User: The target is a core-binding (CB) domain-containing protein from Planctomycetales.

Target sequence: MQAAIDGFLRYLRIERNASPLTLKSYGEDLSMLVEHFRSSEGRLPAPSAVSIGQLRAYVASLHERGYARSTVARRLASLRSFFEYCRREHLG

Starting antibody Fv: VH: QVQLQQSGPDVVRPGVSVKISCKGSGYTFTKYYMHWVKQSHAKSLEWIGVIVPRNGITKYNQKFKGKAAITVDKSSSTAYLELARLTSEDSAIYYCASFYPSGPSYYWGQGTSVTVSS VL: DIVLTQSPATLSVTPGDSVSLSCRASQTVLASLHWYQQKSHESPRLLIKYATKLESGIPSRFSGSGSGTDFTLSINSVETEDFGMYFCQQTYGGLGTFGAGTKLELK

In silico complex, binder last:
Amino acid sequence: MQAAIDGFLRYLRIERNASPLTLKSYGEDLSMLVEHFRSSEGRLPAPSAVSIGQLRAYVASLHERGYARSTVARRLASLRSFFEYCRREHLG
Amino acid sequence: QVQLQQSGPDVVRPGVSVKISCKGSGYTFTKYYMHWVKQSHAKSLEWIGVIVPRNGITKYNQKFKGKAAITVDKSSSTAYLELARLTSEDSAIYYCASFYPSGPSYYWGQGTSVTVSS
Amino acid sequence: DIVLTQSPATLSVTPGDSVSLSCRASQTVLASLHWYQQKSHESPRLLIKYATKLESGIPSRFSGSGSGTDFTLSINSVETEDFGMYFCQQTYGGLGTFGAGTKLELK
């Protein structure tokens, strides 16, 4: 997972010329996912090992903690972009 | 076995340009980013820039914009660093380093010494 | 940009001593912190990746710990071949940056 996050942020900065604010936003959103897996499962799975059920549990945890709908939507968009990158690059 | 083989040392006069080569072997050259790093006499490591060999996209440390130009020749699996209008401050060892798209710099060239002498 | 601060700048030891080298990041890099050894007239060699993972072929006397902003490289029972420079590198911020290094030298 950590290696895939590094690769995604590097891709955004080098190949997509993402702004520092955009990189910070993606990094924060992905760090929250990392914290979720560490607290709920005790370890970080590889990106390819993340099931739809685990993602649904993460979304449920955001709602349970009372995050605003716009914050949840932004974090879901970040996750989509990240997993699309991982699928395209065959990161496991 | 992965190797990054750099060109030999250069001793040059102020004001000229130098072009350093870095040939990669033992891996798929186009799947990895190629970085260039300067190591001055103070032994600090400074990132110069990166090239994506697949498509030629480059990104530079602002300090080296106008000084450094990074290129690749995919057919020979070779990256190049050109340094323009050399001064004594450019005297250093220059390394190429192959980054995975993610992770640390696993592979380093042997370094190329550039000495700018009047 | 993420700044890495290594301390101490120089560490003088006798073979057989155990030592710890520090690397602090100006903001969190999660576990994306790597350690390199550079001996005189050589290129850097990767020792530890992702804070704690020993690279293949590196002696087990080397270990890494930490996450977030505070990281440590430990050498248990320093050998004469271990003298040289040690650099940390972060790869979280999209571009890898290096600390200024710690020189490990014979006391």

Model: Every structure and outcome here is a computed prediction, with no lab measurement behind it.

User: The first mutant is H:V50->T (H: and L: mark the heavy and light chains, each numbered sequentially; target residues have no prefix). This CDR-H2 valine rests against I14. Does the swap improve predicted recognition?

Model: No, predicted recognition worsens, and the starting design remains the incumbent. Threonine still reaches I14, but it replaces a methyl with a hydroxyl, probably a poor match for that hydrophobic side chain.

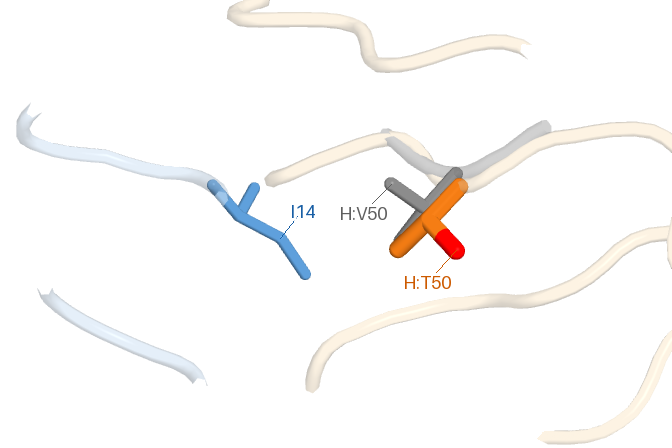
H:V50->T beside I14, with the old side chain gray, the new one orange and the target blue. In every panel, a dashed line is a polar contact in that particular model; only those that persist from model to model count as bonds in the text.

User: In CDR-H3, H:F99 lies against R10. Characterise the predicted binding outcome of H:F99->G.

Model: Predicted binding is severely impaired, so the swap is dropped. The mutant cannot be placed reliably on the target. Glycine may both remove support for R10 and loosen the loop whose backbone hydrogen-bonds to it.

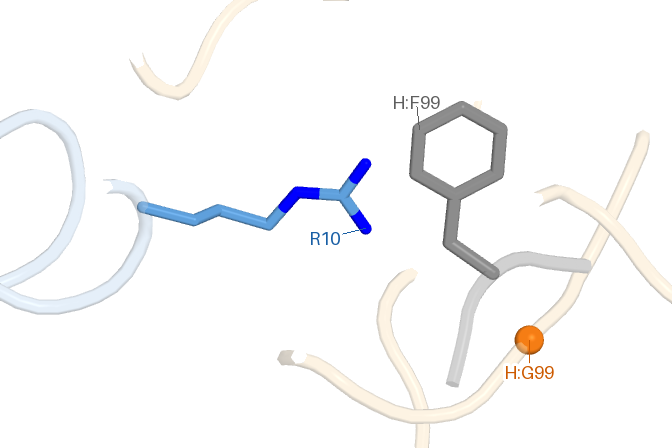
H:F99->G with target residue R10.

User: L:Y92 in CDR-L3 touches L9 and G27 and hydrogen-bonds to the G27 backbone. In which direction does L:Y92->F push modelled binding?

Model: Upward in the prediction, making this the new incumbent. Phenylalanine gives up the hydrogen bond, keeps L9 and G27, and adds I5, while L:A31 gains contact with Q2. This largely nonpolar patch seems to suit a ring without a hydroxyl.

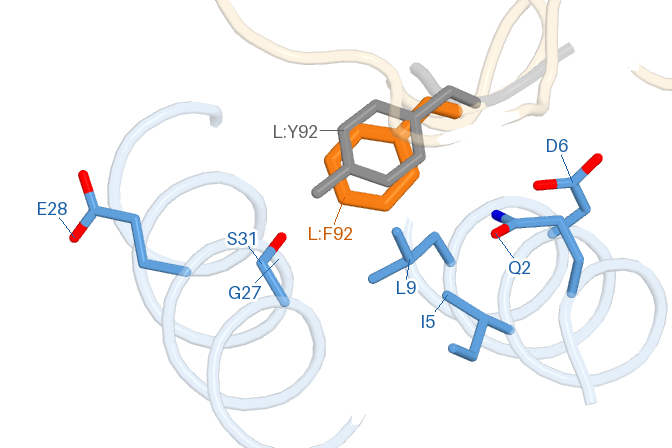
L:Y92->F among target residues including I5, L9 and G27.

User: L:F92 now meets I5, L9 and G27. Does the L:F92->S mutant retain less predicted affinity than the incumbent?

Model: Yes, it is predicted to retain less, so phenylalanine stays. Serine makes no lasting contact with the target, and H:S102 loses D6, although L:D1 gains a salt bridge to R13. Serine is probably too short and polar to cover the patch.

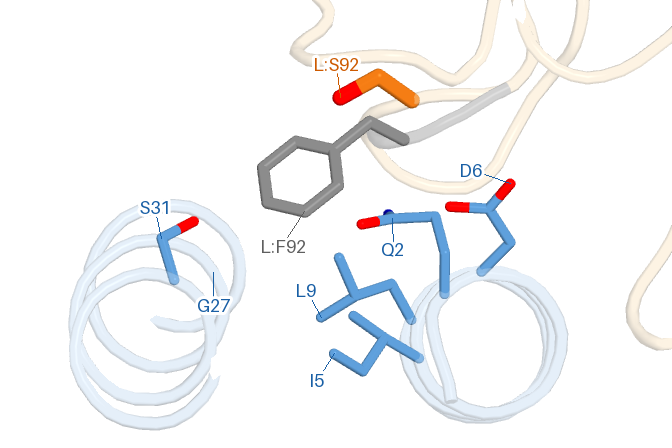
L:F92->S with I5, L9, G27 and nearby target residues.

User: The next mutant combines H:F99->D and H:S105->L in CDR-H3 with L:A31->F and L:S32->F in CDR-L1. Beforehand, H:F99 leans on R10, H:S105 has no stable partner, L:A31 touches Q2, and L:S32 hydrogen-bonds to Q2 and D6. Is recognition expected to improve?

Model: Yes, predicted recognition improves, and all four swaps enter the incumbent. H:D99 forms a salt bridge with R10, while H:L105 remains unengaged. L:F31 covers Q2, I5, S31 and V34, and L:F32 covers I5, D6 and L9. Elsewhere, L:L30 gains G27 and E28, and L:Y50 gains a hydrogen bond to D6. The backbones of H:Y100 and H:P101 release R10, and H:S102 loses D6. Charge pairing and broader hydrophobic burial plausibly outweigh those losses, but no single swap can take the credit.

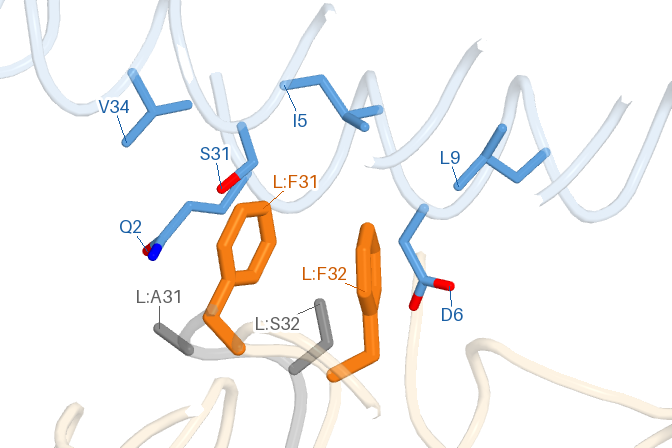
L:S32->F and L:A31->F with Q2, I5, D6, L9, S31 and V34.

User: L:L30 in CDR-L1 sits against G27, E28 and S31. How would you characterise modelled binding after L:L30->I?

Model: Modelled binding is essentially unchanged, and leucine stays. Isoleucine keeps G27 and E28 but loses S31, suggesting that this contact matters little.

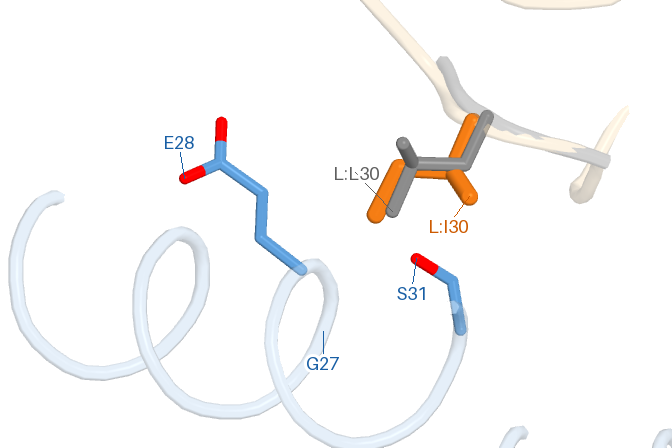
L:L30->I beside G27, E28 and S31.

User: Now take H:N55->P, H:D99->V, L:F31->Y and L:G94->V together. H:N55 in CDR-H2 hydrogen-bonds to E15, H:D99 pairs with R10, L:F31 covers Q2, I5, S31 and V34, and L:G94 in CDR-L3 grazes R13. Which way does predicted binding move?

Model: Sharply downward in the prediction, so the incumbent stands. No trustworthy arrangement of the complex emerges. Valine cannot form a salt bridge and proline lacks asparagine's hydrogen-bonding amide, so lost polar pairing is a plausible cause, though the four effects cannot be separated.

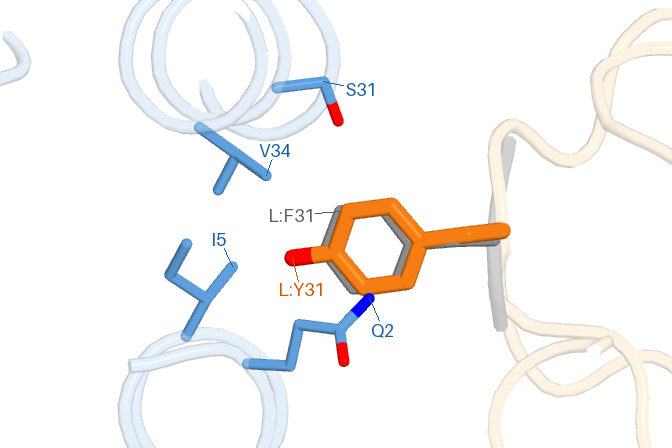
L:F31->Y with Q2, I5, S31 and V34.

User: Another mutant joins H:K31->N, H:D99->P, L:F32->S and L:T91->S. H:K31 in CDR-H1 brushes E89, H:D99 pairs with R10, L:F32 covers I5, D6 and L9, and L:T91 in CDR-L3 hydrogen-bonds to D6. Does it retain less predicted affinity than the incumbent?

Model: Yes, its predicted affinity is far lower, and none of the swaps is kept. Both serines hydrogen-bond to D6, but H:N31 and H:P99 have no persistent partner. The contacts of H:N55 with E15, L:L30 with E28 and L:F31 with S31 also disappear. Losing the salt bridge and the cover over I5 and L9 together may explain the drop.

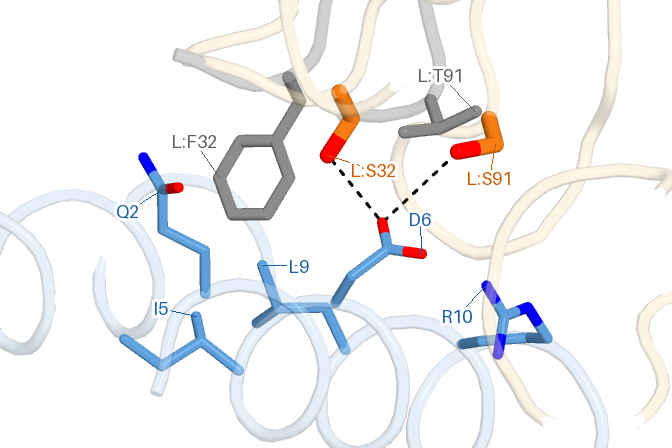
L:F32->S and L:T91->S with Q2, I5, D6, L9 and R10.

User: H:Y33 in CDR-H1 nestles against R10, I14 and E15 and hydrogen-bonds to E15. Does H:Y33->R confer better modelled recognition?

Model: No, modelled recognition worsens greatly, and tyrosine stays. The complex is too uncertain to assign new contacts. Arginine could in principle pair with E15, but it probably brings positive charge too near R10 while removing the ring that covers I14.

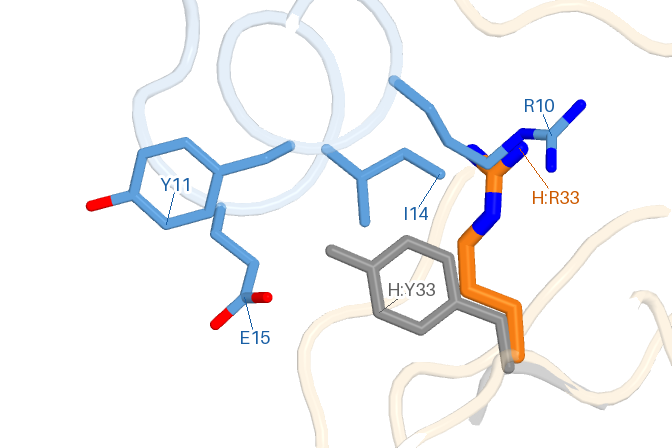
H:Y33->R laid onto the earlier design's pose, with R10, Y11, I14 and E15.

User: L:Y50 in CDR-L2 contacts Q2, A3 and D6, with a hydrogen bond to D6. Characterise the computed outcome of L:Y50->R.

Model: Computed binding is impaired, so the incumbent holds. Arginine keeps Q2 and A3 but does not engage D6, despite their opposite charges. L:L30 also loses E28, and L:F31 loses V34. The long, charged side chain may unsettle the neighbouring CDR-L1 contacts.

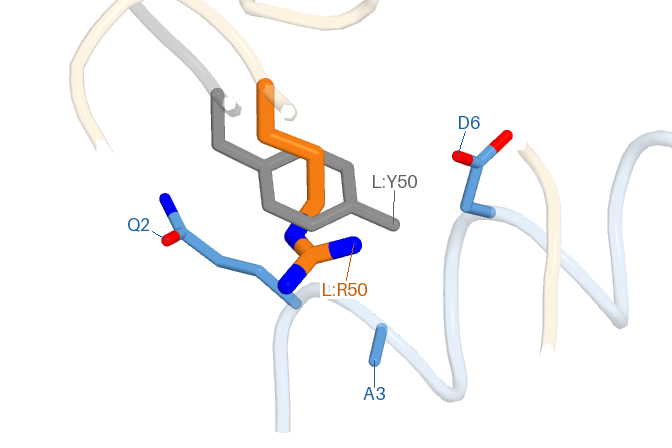
L:Y50->R beside Q2, A3 and D6.

User: Consider H:K31->T, L:F32->I, L:F92->L and L:L95->I. In the incumbent, H:K31 skims E89, L:F32 covers I5, D6 and L9, L:F92 meets L9, K24 and G27, and L:L95 in CDR-L3 rests on R13. Where do these swaps push predicted binding?

Model: Nowhere much; predicted binding stays put, as does the incumbent. H:T31 has no regular partner, L:I32 touches only D6, L:L92 just reaches L9, and L:I95 keeps R13. H:V50 loses I14, the hydrogen bonds from H:N55 to E15 and H:G103 to R10 vanish, and H:K59 comes near the similarly charged R13. The contacts do not explain why this is tolerated.

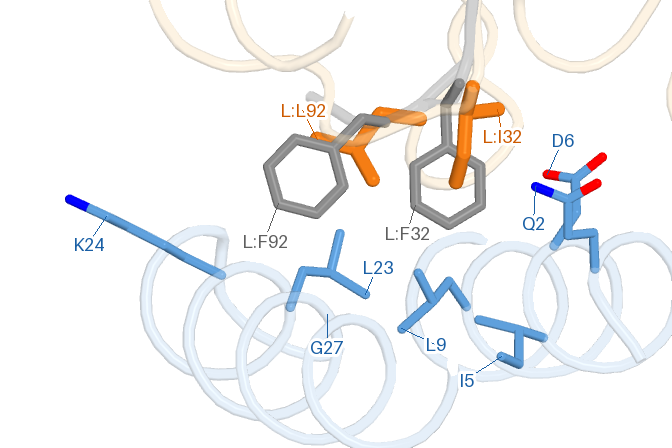
L:F32->I and L:F92->L among target residues including I5, D6, L9, K24 and G27.

User: H:V52 in CDR-H2 lies against E15. Is H:V52->Y expected to retain less affinity than the incumbent?

Model: Yes, it is expected to retain less, and valine stays. Tyrosine still touches E15, but that glutamate loses its salt bridge with H:R54 and its hydrogen bond with H:N55. The larger ring probably crowds out these partners.

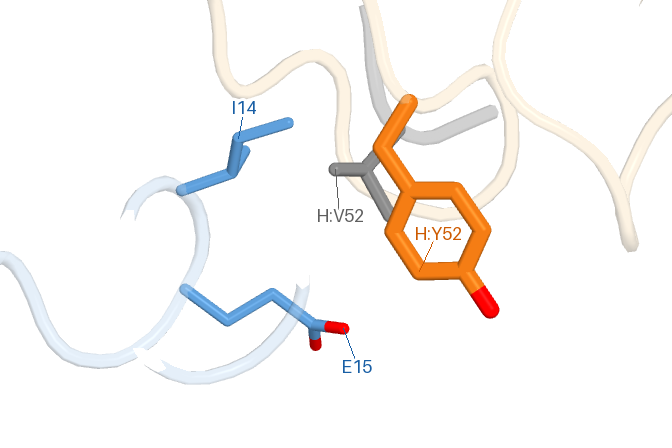
H:V52->Y beside I14 and E15.

User: H:S102 in CDR-H3 makes only glancing contact with A3. Does H:S102->L improve predicted recognition?

Model: Yes, predicted recognition improves, and this mutant becomes the incumbent. Leucine settles against A3, G7 and the target's L91. The small helical residues A3 and G7 likely leave room for a larger hydrophobic side chain to fill.

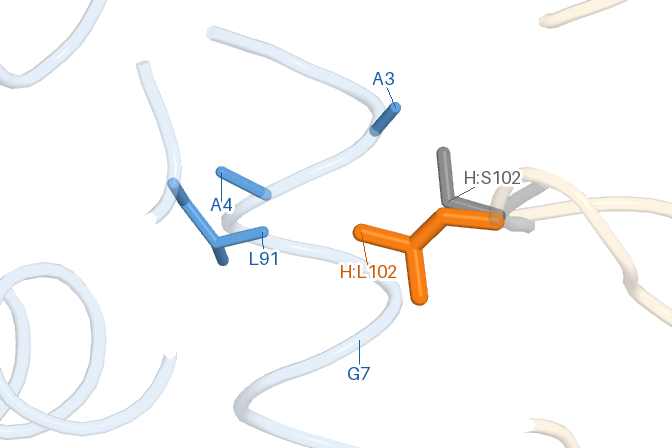
H:S102->L with target residues A3, A4, G7 and L91.

User: L:T52 in CDR-L2 has no consistent contact with the target. What is the modelled binding outcome of L:T52->R?

Model: Modelled binding is about the same, so threonine stays. The new arginine lies near the positive charge of R38. Any repulsion seems minor, perhaps because water screens it at the edge of the interface.

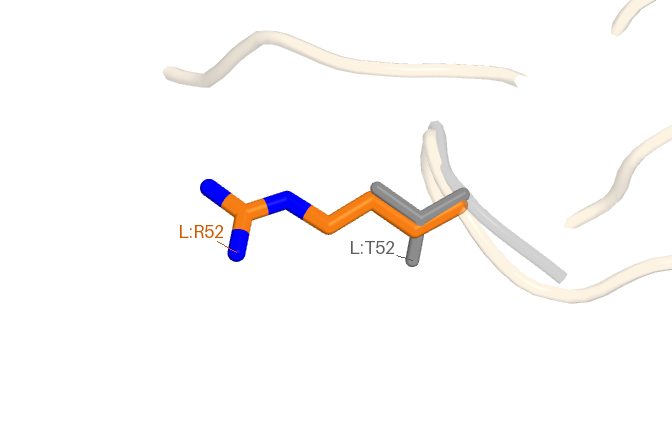
L:T52->R, with no target residue close enough to be drawn.

User: L:L30 now touches G27 and E28. In which direction does L:L30->Q move computed binding?

Model: Computed binding stays roughly level, and the incumbent is kept. Glutamine contacts E28 and S31. With isoleucine also tolerated, this position appears undemanding about both shape and polarity.

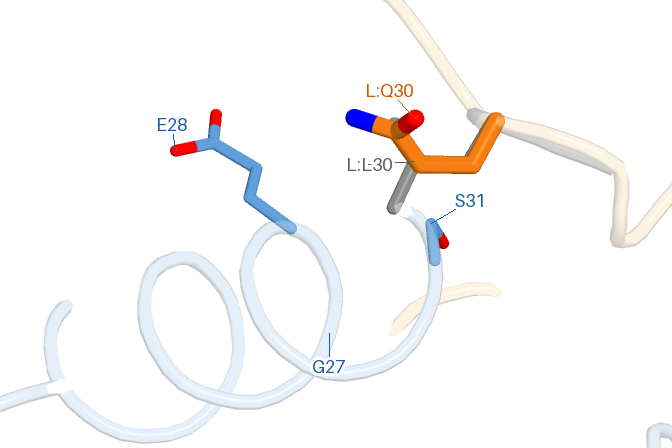
L:L30->Q beside G27, E28 and S31.

User: L:Y50 still rests on Q2, A3 and D6 and hydrogen-bonds to D6. Does L:Y50->S retain less predicted affinity than the incumbent?

Model: No, it is predicted to retain about the same, and tyrosine stays. Serine touches only Q2, and H:L102 loses A3. However, L:H34 now hydrogen-bonds to D6, H:K31 hydrogen-bonds to the E89 backbone, and H:Y33 reaches Y11. These gains may offset the missing ring, a compensation not seen with arginine.

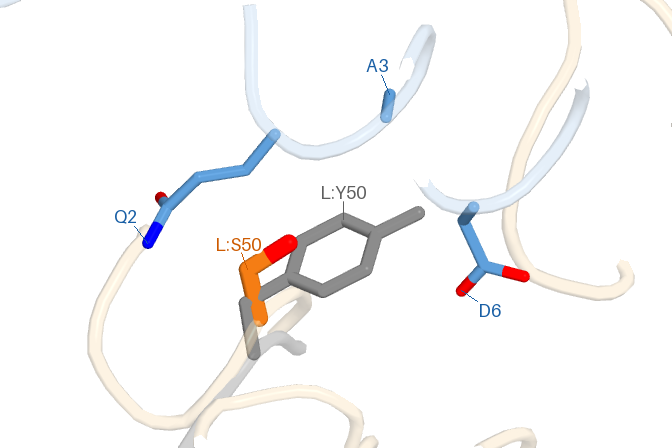
L:Y50->S beside Q2, A3 and D6.

User: Which design comes out best overall?

Model: The one carrying H:F99->D, H:S102->L, H:S105->L, L:A31->F, L:S32->F and L:Y92->F. Its predicted binding is far better than the starting design's, and its interface is modelled with confidence.

Final sequence: VH: QVQLQQSGPDVVRPGVSVKISCKGSGYTFTKYYMHWVKQSHAKSLEWIGVIVPRNGITKYNQKFKGKAAITVDKSSSTAYLELARLTSEDSAIYYCASDYPLGPLYYWGQGTSVTVSS VL: DIVLTQSPATLSVTPGDSVSLSCRASQTVLFFLHWYQQKSHESPRLLIKYATKLESGIPSRFSGSGSGTDFTLSINSVETEDFGMYFCQQTFGGLGTFGAGTKLELK

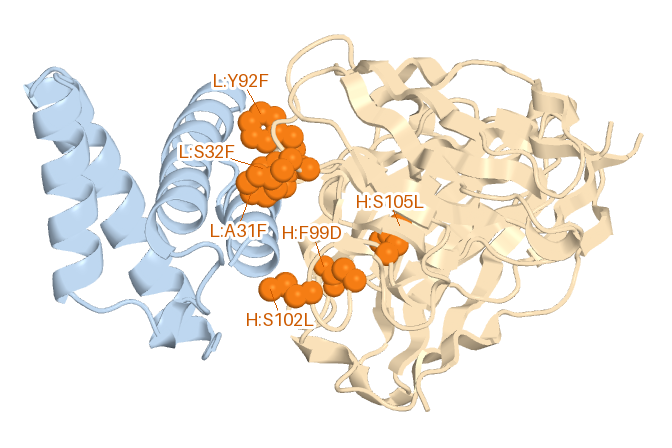
The whole final complex, with the target pale blue, the binder pale orange and side chains that differ from the start as orange spheres.

User: What does this target want from a binder?

Model: The predictions favor hydrophobic cover on its helices. The clearest cases are phenylalanine at L:92, beside L9, and leucine at H:102, over A3, G7 and the target's L91. Phenylalanines at L:31 and L:32 extend the cover across I5, L9 and V34, though their support comes from a combined mutant. Aliphatic residues at L:32 and L:92 are tolerated in another combination.

They also favor well-matched partners along R10, I14 and E15. That means tyrosine at H:33, nonpolar valine at H:50, and compact valine at H:52, leaving H:R54 and H:N55 room to reach E15. Aspartate at H:99 pairs with R10, although its benefit is never isolated, and L:T91 offers D6 a hydrogen bond.

L:30 and L:52 look permissive, and L:50 accepts tyrosine or serine. The predictions argue against arginine at H:33 or L:50, threonine at H:50, a bulky ring at H:52, serine at L:92 and glycine at H:99. Valine and proline at H:99 are also suspect, though each appears only alongside other swaps.